Reading a nanobody interface with ferrous iron transport protein A

How does a binder grip a surface made of short strands and loops, where greasy side chains lie among small polar residues and arginines? It must bury the former without stranding polar groups away from water. Our target is ferrous iron transport protein A from an unclassified Cryobacterium, possibly one domain of it. Every structure and binding outcome here comes from a prediction model, and none from an assay.

Target sequence: MSLAAAQFVSSTTLGTRIVVRTRIEGGVTDAVGYLRSVSDTGCMVETKRGLVVLALADVVAAKPVPPPPVPRAPRHPLAD

Starting nanobody: QVQLVESGGGLVQAGGSLRLSCAASGRSLSDLNVGWFRQAPGKEREFVAVVFRLFGLTDYAHSVKGRFTISRDNAKNTVYLQMNSLKPEDTAVYYCAVAEDPYTIRNFDYWGQGTQVTVSS

Predicted complex (target, then binder):
Amino acid sequence: MSLAAAQFVSSTTLGTRIVVRTRIEGGVTDAVGYLRSVSDTGCMVETKRGLVVLALADVVAAKPVPPPPVPRAPRHPLAD
Amino acid sequence: QVQLVESGGGLVQAGGSLRLSCAASGRSLSDLNVGWFRQAPGKEREFVAVVFRLFGLTDYAHSVKGRFTISRDNAKNTVYLQMNSLKPEDTAVYYCAVAEDPYTIRNFDYWGQGTQVTVSS
Repeated sequence: MSLAAAQFVSSTTLGTRIVVRTRIEGGVTDAVGYLRSVSDTGCMVETKRGLVVLALADVVAAKPVPPPPVPRAPRHPLAD
Repeated sequence: QVQLVESGGGLVQAGGSLRLSCAASGRSLSDLNVGWFRQAPGKEREFVAVVFRLFGLTDYAHSVKGRFTISRDNAKNTVYLQMNSLKPEDTAVYYCAVAEDPYTIRNFDYWGQGTQVTVSS
């Protein structure tokens, strides 16, 4: 566990878009999305693929991320 | 593999309170994430509240935060929705639902049949 990363998650305003990197068996994984809930031991991130629950004890890094880019328009017609 | 029965709905004056119950059989609710949803006539079903199996995490729709409280009673295999300061816009059929995956919720897997809540002005 990174104390600084866990403290960042615990103190971040709910609704902030973040990336949270957690330790898993065999490596790490990232959850990217909106922080929806935090407790003393866990947090919940709303990702594009669903709500993800993470143990704060497993957090190794976390930071805010910018909102996803809006679709670019107009597109150049070359693609199709 | 789980049966969910909601109860506690009814007619209540604006400003009043109700407590909804979701009783489960077939599975222990302590092993499940449990949510409340509602659907008003002519509208899509919307999220109201969820209690997660892990870490004591709960979440609420913005429109009900501070007024509604979700809680779990494992001894009774029941989840409650305490609804305070009710408003006419809270009028809906309320459904409980469960999701089996303790770490990721994409969809709720099992649903109750619903209980009607009507809030008069």

Numbering runs sequentially along each chain, with no antibody scheme. The nanobody engages the site through two loops, CDR2 and CDR3. Mutations are always in the binder, and each variant is compared with the reference, the best design so far.

Problem. What does Leu57→Pro do in CDR2?

Solution. Predicted affinity is lower, so leucine stays. It lies against target Ser37, Val38, Ser39, Gly42, Cys43 and Val53, whereas the proline variant has no reliable pose. Proline probably covers less of this patch and constrains the backbone.

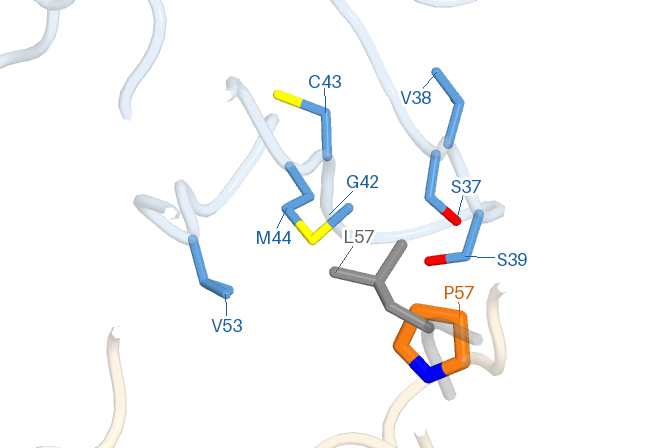
Leu57→Pro overlaid on the reference pose near target Ser37 to Ser39 and Val53, with the old side chain gray, the new one orange and the target blue. Throughout, dashed lines are the polar contacts of just the one model drawn; the description keeps to bonds found in a majority of the models.

Problem. How do Arg106→Thr and Asn107→Ser fare together in CDR3?

Solution. The pair comes out ahead in the prediction and becomes the reference. Arg106 hydrogen-bonds to the backbone of target Arg49 but brings two positive charges close. Threonine only grazes target Arg49 and Gly50, and neither residue at 107 makes steady contact. Relief from repulsion may outweigh the lost bond, though neither mutation is isolated. Meanwhile, binder Phe55 gains target Leu54, and Leu57 loses target Val53.

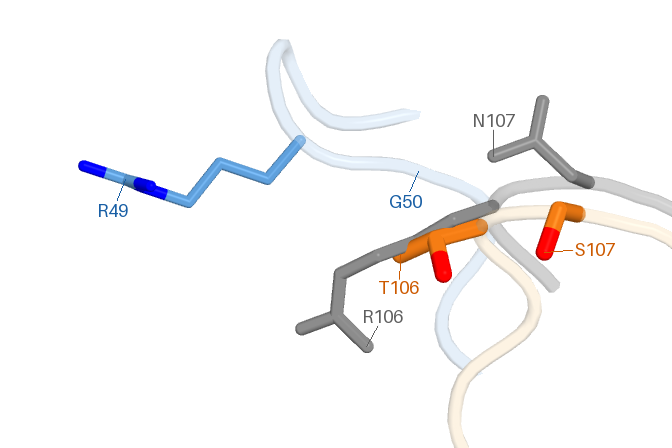
Arg106→Thr and Asn107→Ser with target Arg49 and Gly50.

Problem. What follows from Gly56→Leu with Leu57→Val in CDR2?

Solution. A large predicted loss, with no dependable pose. Gly56 only brushes target Ser39, but leucine may crowd the loop there, while valine shortens the reach of position 57. Either could be responsible.

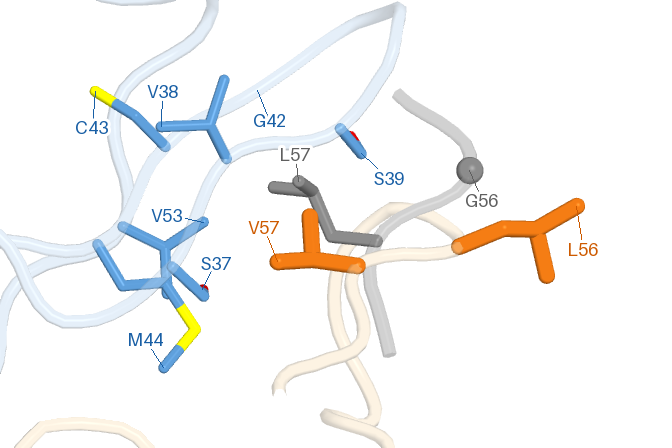
Gly56→Leu and Leu57→Val near target Ser37 to Ser39.

Problem. Does swapping isomers, Ile105→Leu, matter in CDR3?

Solution. It is expected to reduce affinity sharply. Ile105 forms a backbone-to-backbone hydrogen bond with target Leu51, and the variant finds no settled placement. Leucine has the same backbone atoms, so isoleucine's branching next to the main chain may be what holds this segment extended for pairing.

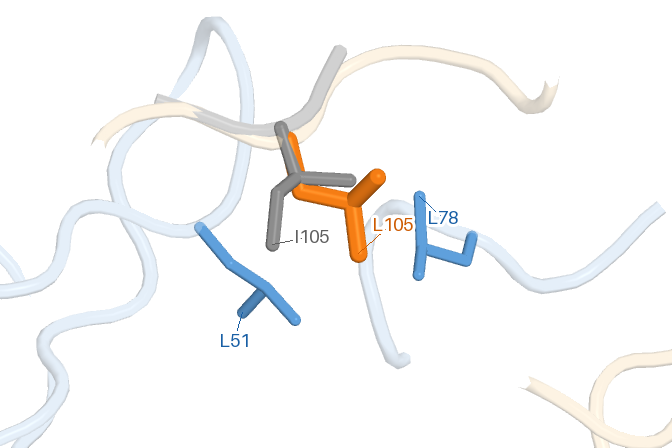
Ile105→Leu with target Leu51 and Leu78.

Problem. What about Leu32→Phe in CDR1 with Thr106→Asn in CDR3?

Solution. The variant falls far behind in the prediction, and its pose is uncertain. Leu32 has no steady target contact and Thr106 only marginal ones, so the contacts do not explain this.

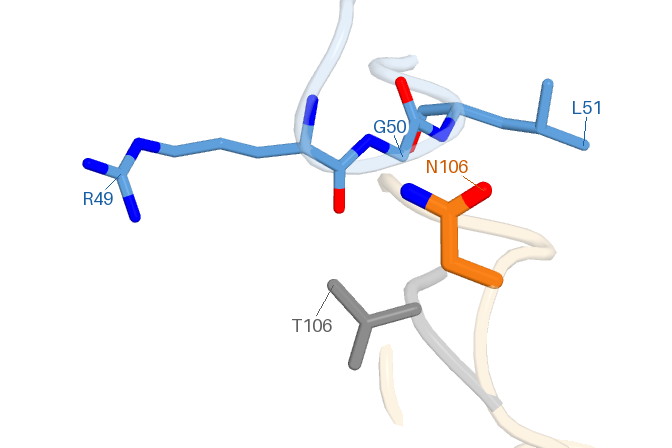
Thr106→Asn overlaid near target Arg49, Gly50 and Leu51.

Problem. What happens when Ile105→Gly removes the side chain?

Solution. Predicted affinity is much lower. No trustworthy pose remains to show the bond to target Leu51. Glycine's flexibility plausibly makes an ordered backbone more costly.

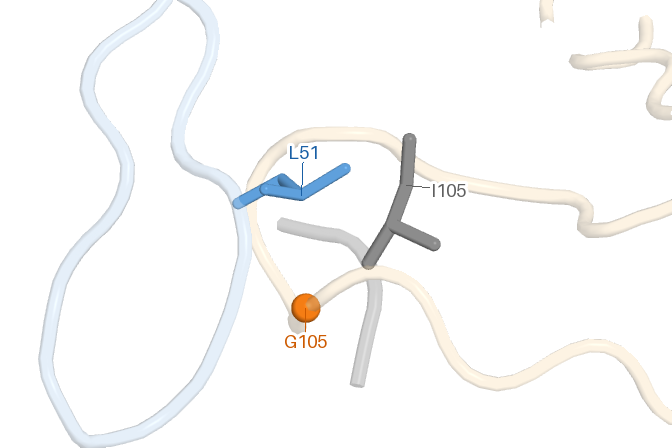
Ile105→Gly overlaid beside target Leu51.

Problem. And a small polar residue there, Ile105→Ser?

Solution. This is predicted to be strongly deleterious, again without a clear pose. Like leucine and glycine, serine lacks isoleucine's beta branch, which fits the idea that side-chain shape supports the pairing with target Leu51.

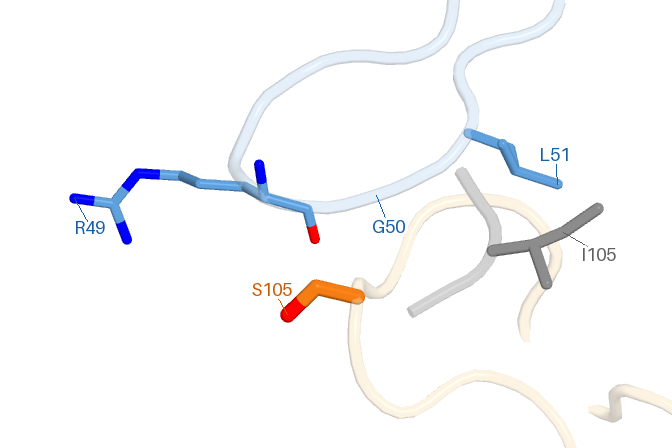
Ile105→Ser overlaid near target Arg49, Gly50 and Leu51.

Problem. What does Leu54→Met change in CDR2?

Solution. It brings a predicted gain and is carried forward. Both side chains merely skim target Val53, but binder Leu57 now reaches target Met44 and Val53, and binder Asp59 meets target Arg36. Flexible methionine may let the loop settle differently.

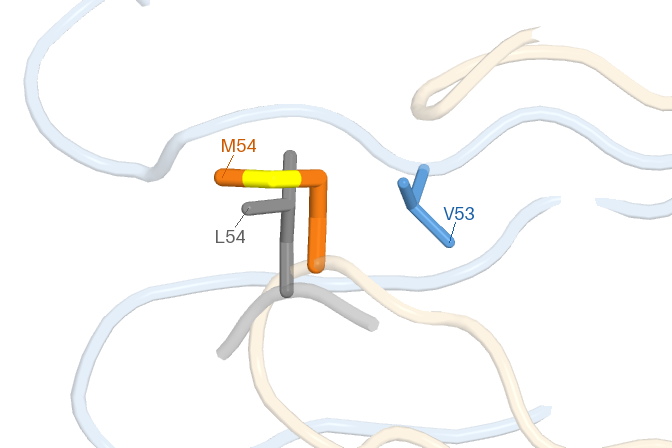
Leu54→Met beside target Val53.

Problem. How does CDR2 respond to Phe52→Met with Phe55→Ala?

Solution. Predicted affinity drops steeply, and the model cannot place the binder firmly. Phe52 rests on target Met44, Leu51 and Val53, while Phe55 covers target Thr41, Gly42 and Val53 through Ala55. Alanine cannot replace so broad a ring, a likely cause, although the two mutations are not separated.

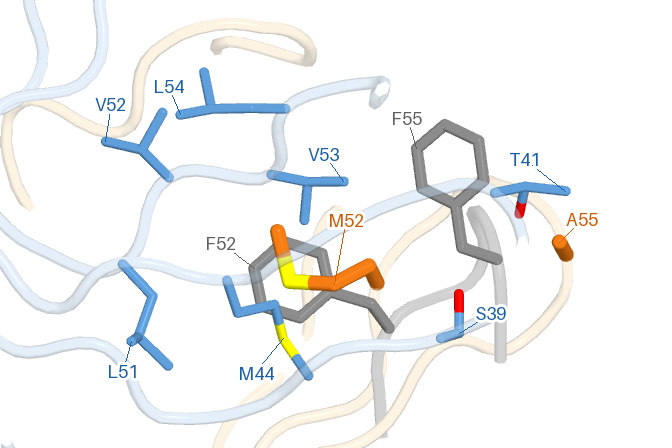
Phe52→Met and Phe55→Ala near target Thr41, Met44, Leu51 and Val53.

Problem. What is the effect of Ser28→Ala in CDR1?

Solution. The prediction puts it far behind, with no secure pose. Ser28 makes no steady contact with the target, so the interface offers no explanation.

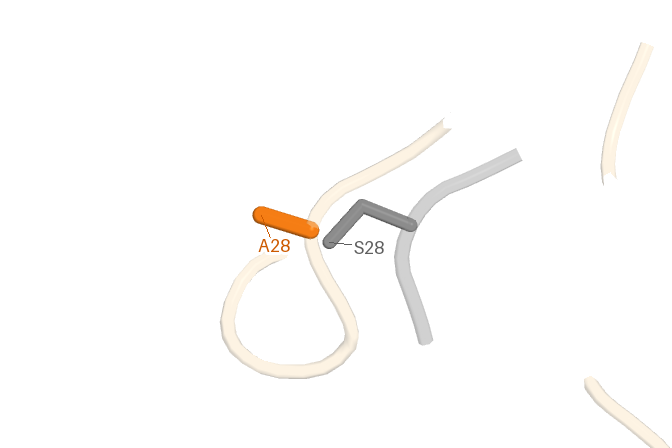
Ser28→Ala, with no target residue close enough to draw.

Problem. What of Phe55→Ile in CDR2 with Ile105→Asp in CDR3?

Solution. Together they are expected to reduce affinity greatly, and no convincing pose emerges. Position 55 loses its flat ring. Ile105, which in this reference also leans on target Leu78, gives way to a charge among hydrophobic neighbours. Both changes could hurt.

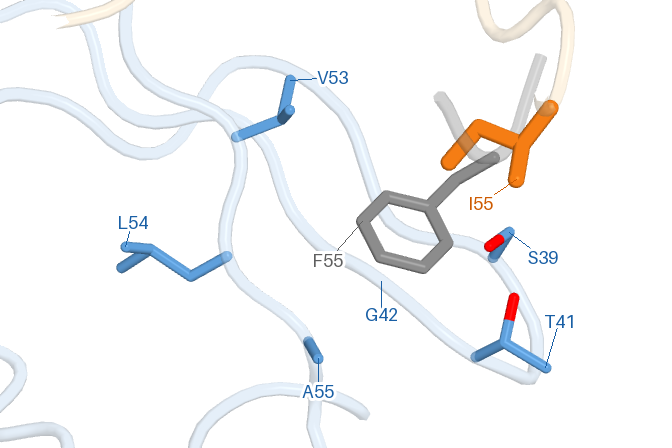
Phe55→Ile overlaid near target Thr41, Gly42 and Val53 to Ala55.

Problem. Suppose CDR2 moves its ring, with Phe55→Leu and Leu57→Tyr?

Solution. The result is a large predicted loss and an unresolved pose. Leucine may underfill the space by target Thr41 and Val53, while tyrosine may overfill the one by target Ser37 to Ser39.

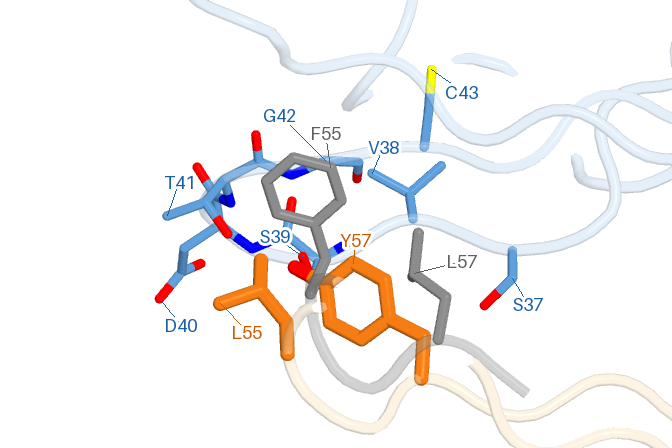
Phe55→Leu and Leu57→Tyr overlaid near target Ser37 to Cys43.

Problem. How do Leu57→Met in CDR2 and Tyr103→Pro in CDR3 combine?

Solution. They come out far behind in the prediction, lacking a credible pose. Tyr103 lies against target Val53 and shares a backbone hydrogen bond with it. Proline has no amide hydrogen and suits strands poorly, so it may disrupt that pairing. Methionine's share is unknown.

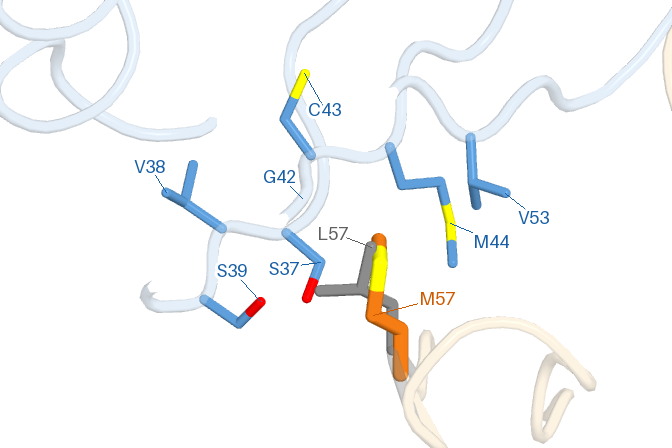
Leu57→Met overlaid near target Ser37 to Ser39, Met44 and Val53.

Problem. What about Leu57→Ser in CDR2 with Thr104→Gly in CDR3?

Solution. Predicted affinity is far lower, and the placement is unreliable. Serine gives up most of leucine's nonpolar surface. Thr104 has only glancing contact with target Leu51 and Val52, but it sits between two backbone-bonded residues, where glycine might loosen the loop.

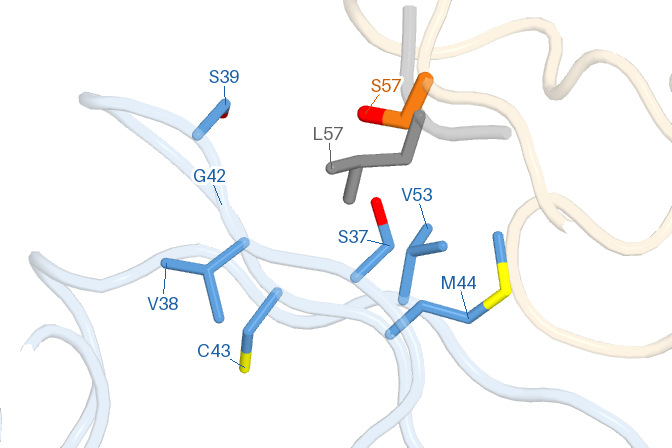
Leu57→Ser overlaid near target Ser37 to Ser39, Gly42 and Cys43.

Problem. What does Phe52→Val do in CDR2?

Solution. It is predicted to be beneficial, giving a new reference. Valine keeps target Met44 and Val53 but lets go of target Leu51, and binder Leu57 and Tyr103 stop packing against target Val53. Lost contacts do not explain a gain; perhaps a compact side chain fits with less strain.

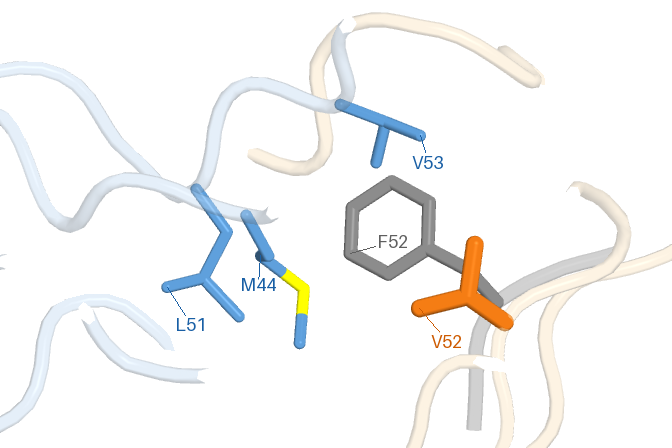
Phe52→Val with target Met44, Leu51 and Val53.

Problem. How does Phe108→Lys fare in CDR3?

Solution. It is expected to reduce affinity heavily, leaving no firm pose. Phe108 has no steady target contact, so the cause is unclear. Its ring may support CDR3 from within the nanobody.

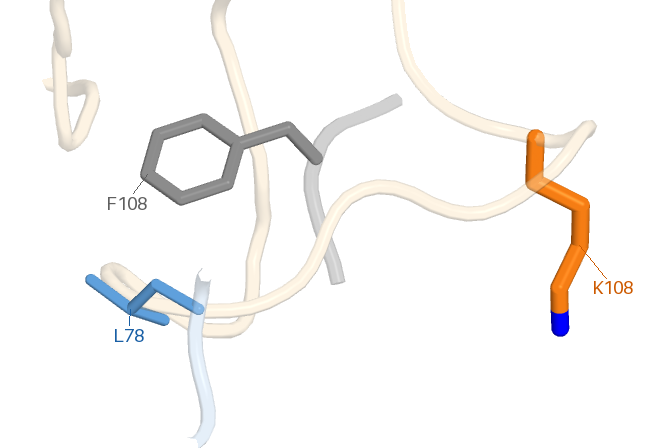
Phe108→Lys overlaid near target Leu78.

Problem. What does Leu57→Tyr do alone?

Solution. The predicted loss is large, and the pose is again doubtful. Leucine sits against target Ser37 to Ser39, Gly42 and Cys43. Since both proline and tyrosine fall behind by themselves, this patch appears to select leucine's particular size and shape.

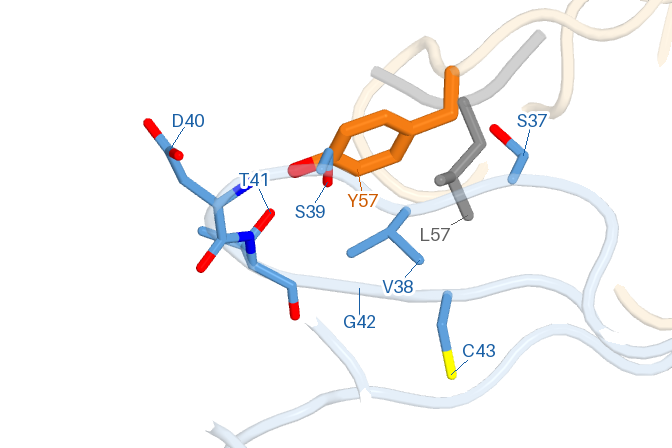
Leu57→Tyr overlaid near target Ser37 to Cys43.

Problem. What does Val50→Met do in CDR2?

Solution. It is expected to enhance affinity and is kept. Valine scarcely reaches target Met44 and Leu51, whereas methionine packs against Met44, and binder Ile105 now packs against target Leu51 too. The longer nonpolar chain probably fills spare room.

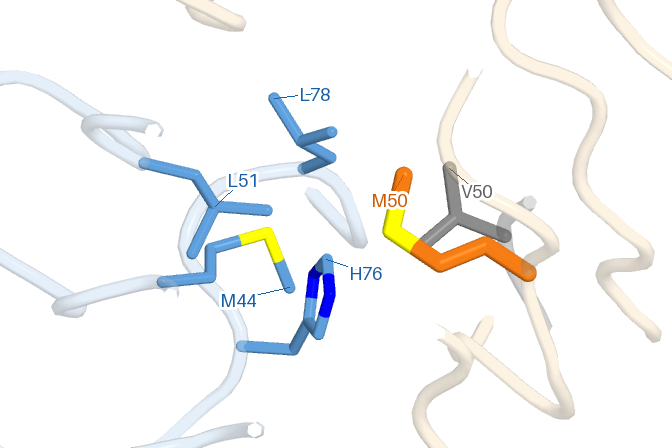
Val50→Met with target Met44, Leu51, His76 and Leu78.

Problem. What comes of Phe55→Ile in CDR2 with Thr106→Tyr in CDR3?

Solution. The pair is predicted to be strongly deleterious, with no well-defined pose. Phe55 here adds a backbone hydrogen bond with target Ser39 to its broad packing. Isoleucine may fit that spot poorly, or tyrosine may crowd target Arg49 and Gly50.

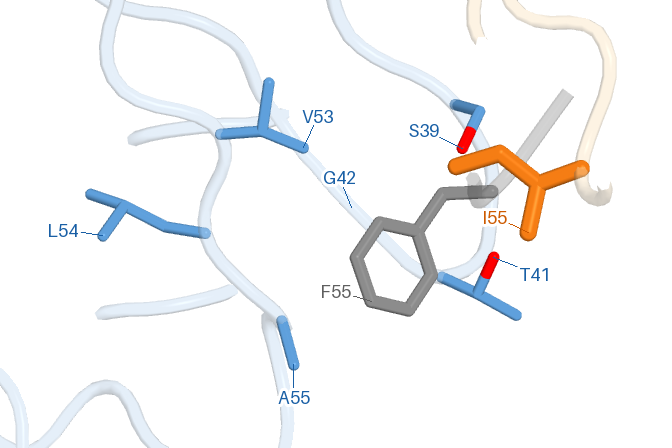
Phe55→Ile overlaid near target Ser39, Thr41 and Val53 to Ala55.

The best design therefore carries Val50→Met, Phe52→Val, Leu54→Met, Arg106→Thr and Asn107→Ser. Its predicted affinity is far higher than the start's, and its modelled interface is confident.

Final nanobody: QVQLVESGGGLVQAGGSLRLSCAASGRSLSDLNVGWFRQAPGKEREFVAMVVRMFGLTDYAHSVKGRFTISRDNAKNTVYLQMNSLKPEDTAVYYCAVAEDPYTITSFDYWGQGTQVTVSS

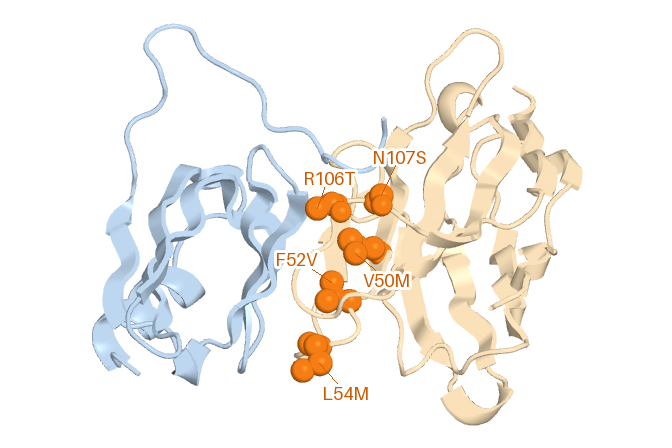
The final complex, with the target pale blue, the binder pale orange and side chains that differ from the start as orange spheres.

What, then, does this target want? In CDR2, the predictions favor nonpolar side chains of matched size: long Met50 on target Met44, compact Val52 on target Met44 and Val53, and leucine at 57 over the patch around target Ser39 and Gly42. They also favor methionine at 54 and keeping the broad Phe55, although its replacements are only tried alongside other mutations. Binder Thr58 adds a backbone hydrogen bond with target Ser37, and acidic Asp59 forms a salt bridge with target Arg36.

In CDR3, the predictions favor backbone pairing of Tyr103 with target Val53 and of beta-branched Ile105 with target Leu51. Threonine at 106, paired with serine at 107, is preferred to a positive charge beside target Arg49. The things to avoid are proline or tyrosine at 57, leucine, glycine or serine at 105, and assuming that residues without steady target contact, such as Ser28 and Phe108, are free to change.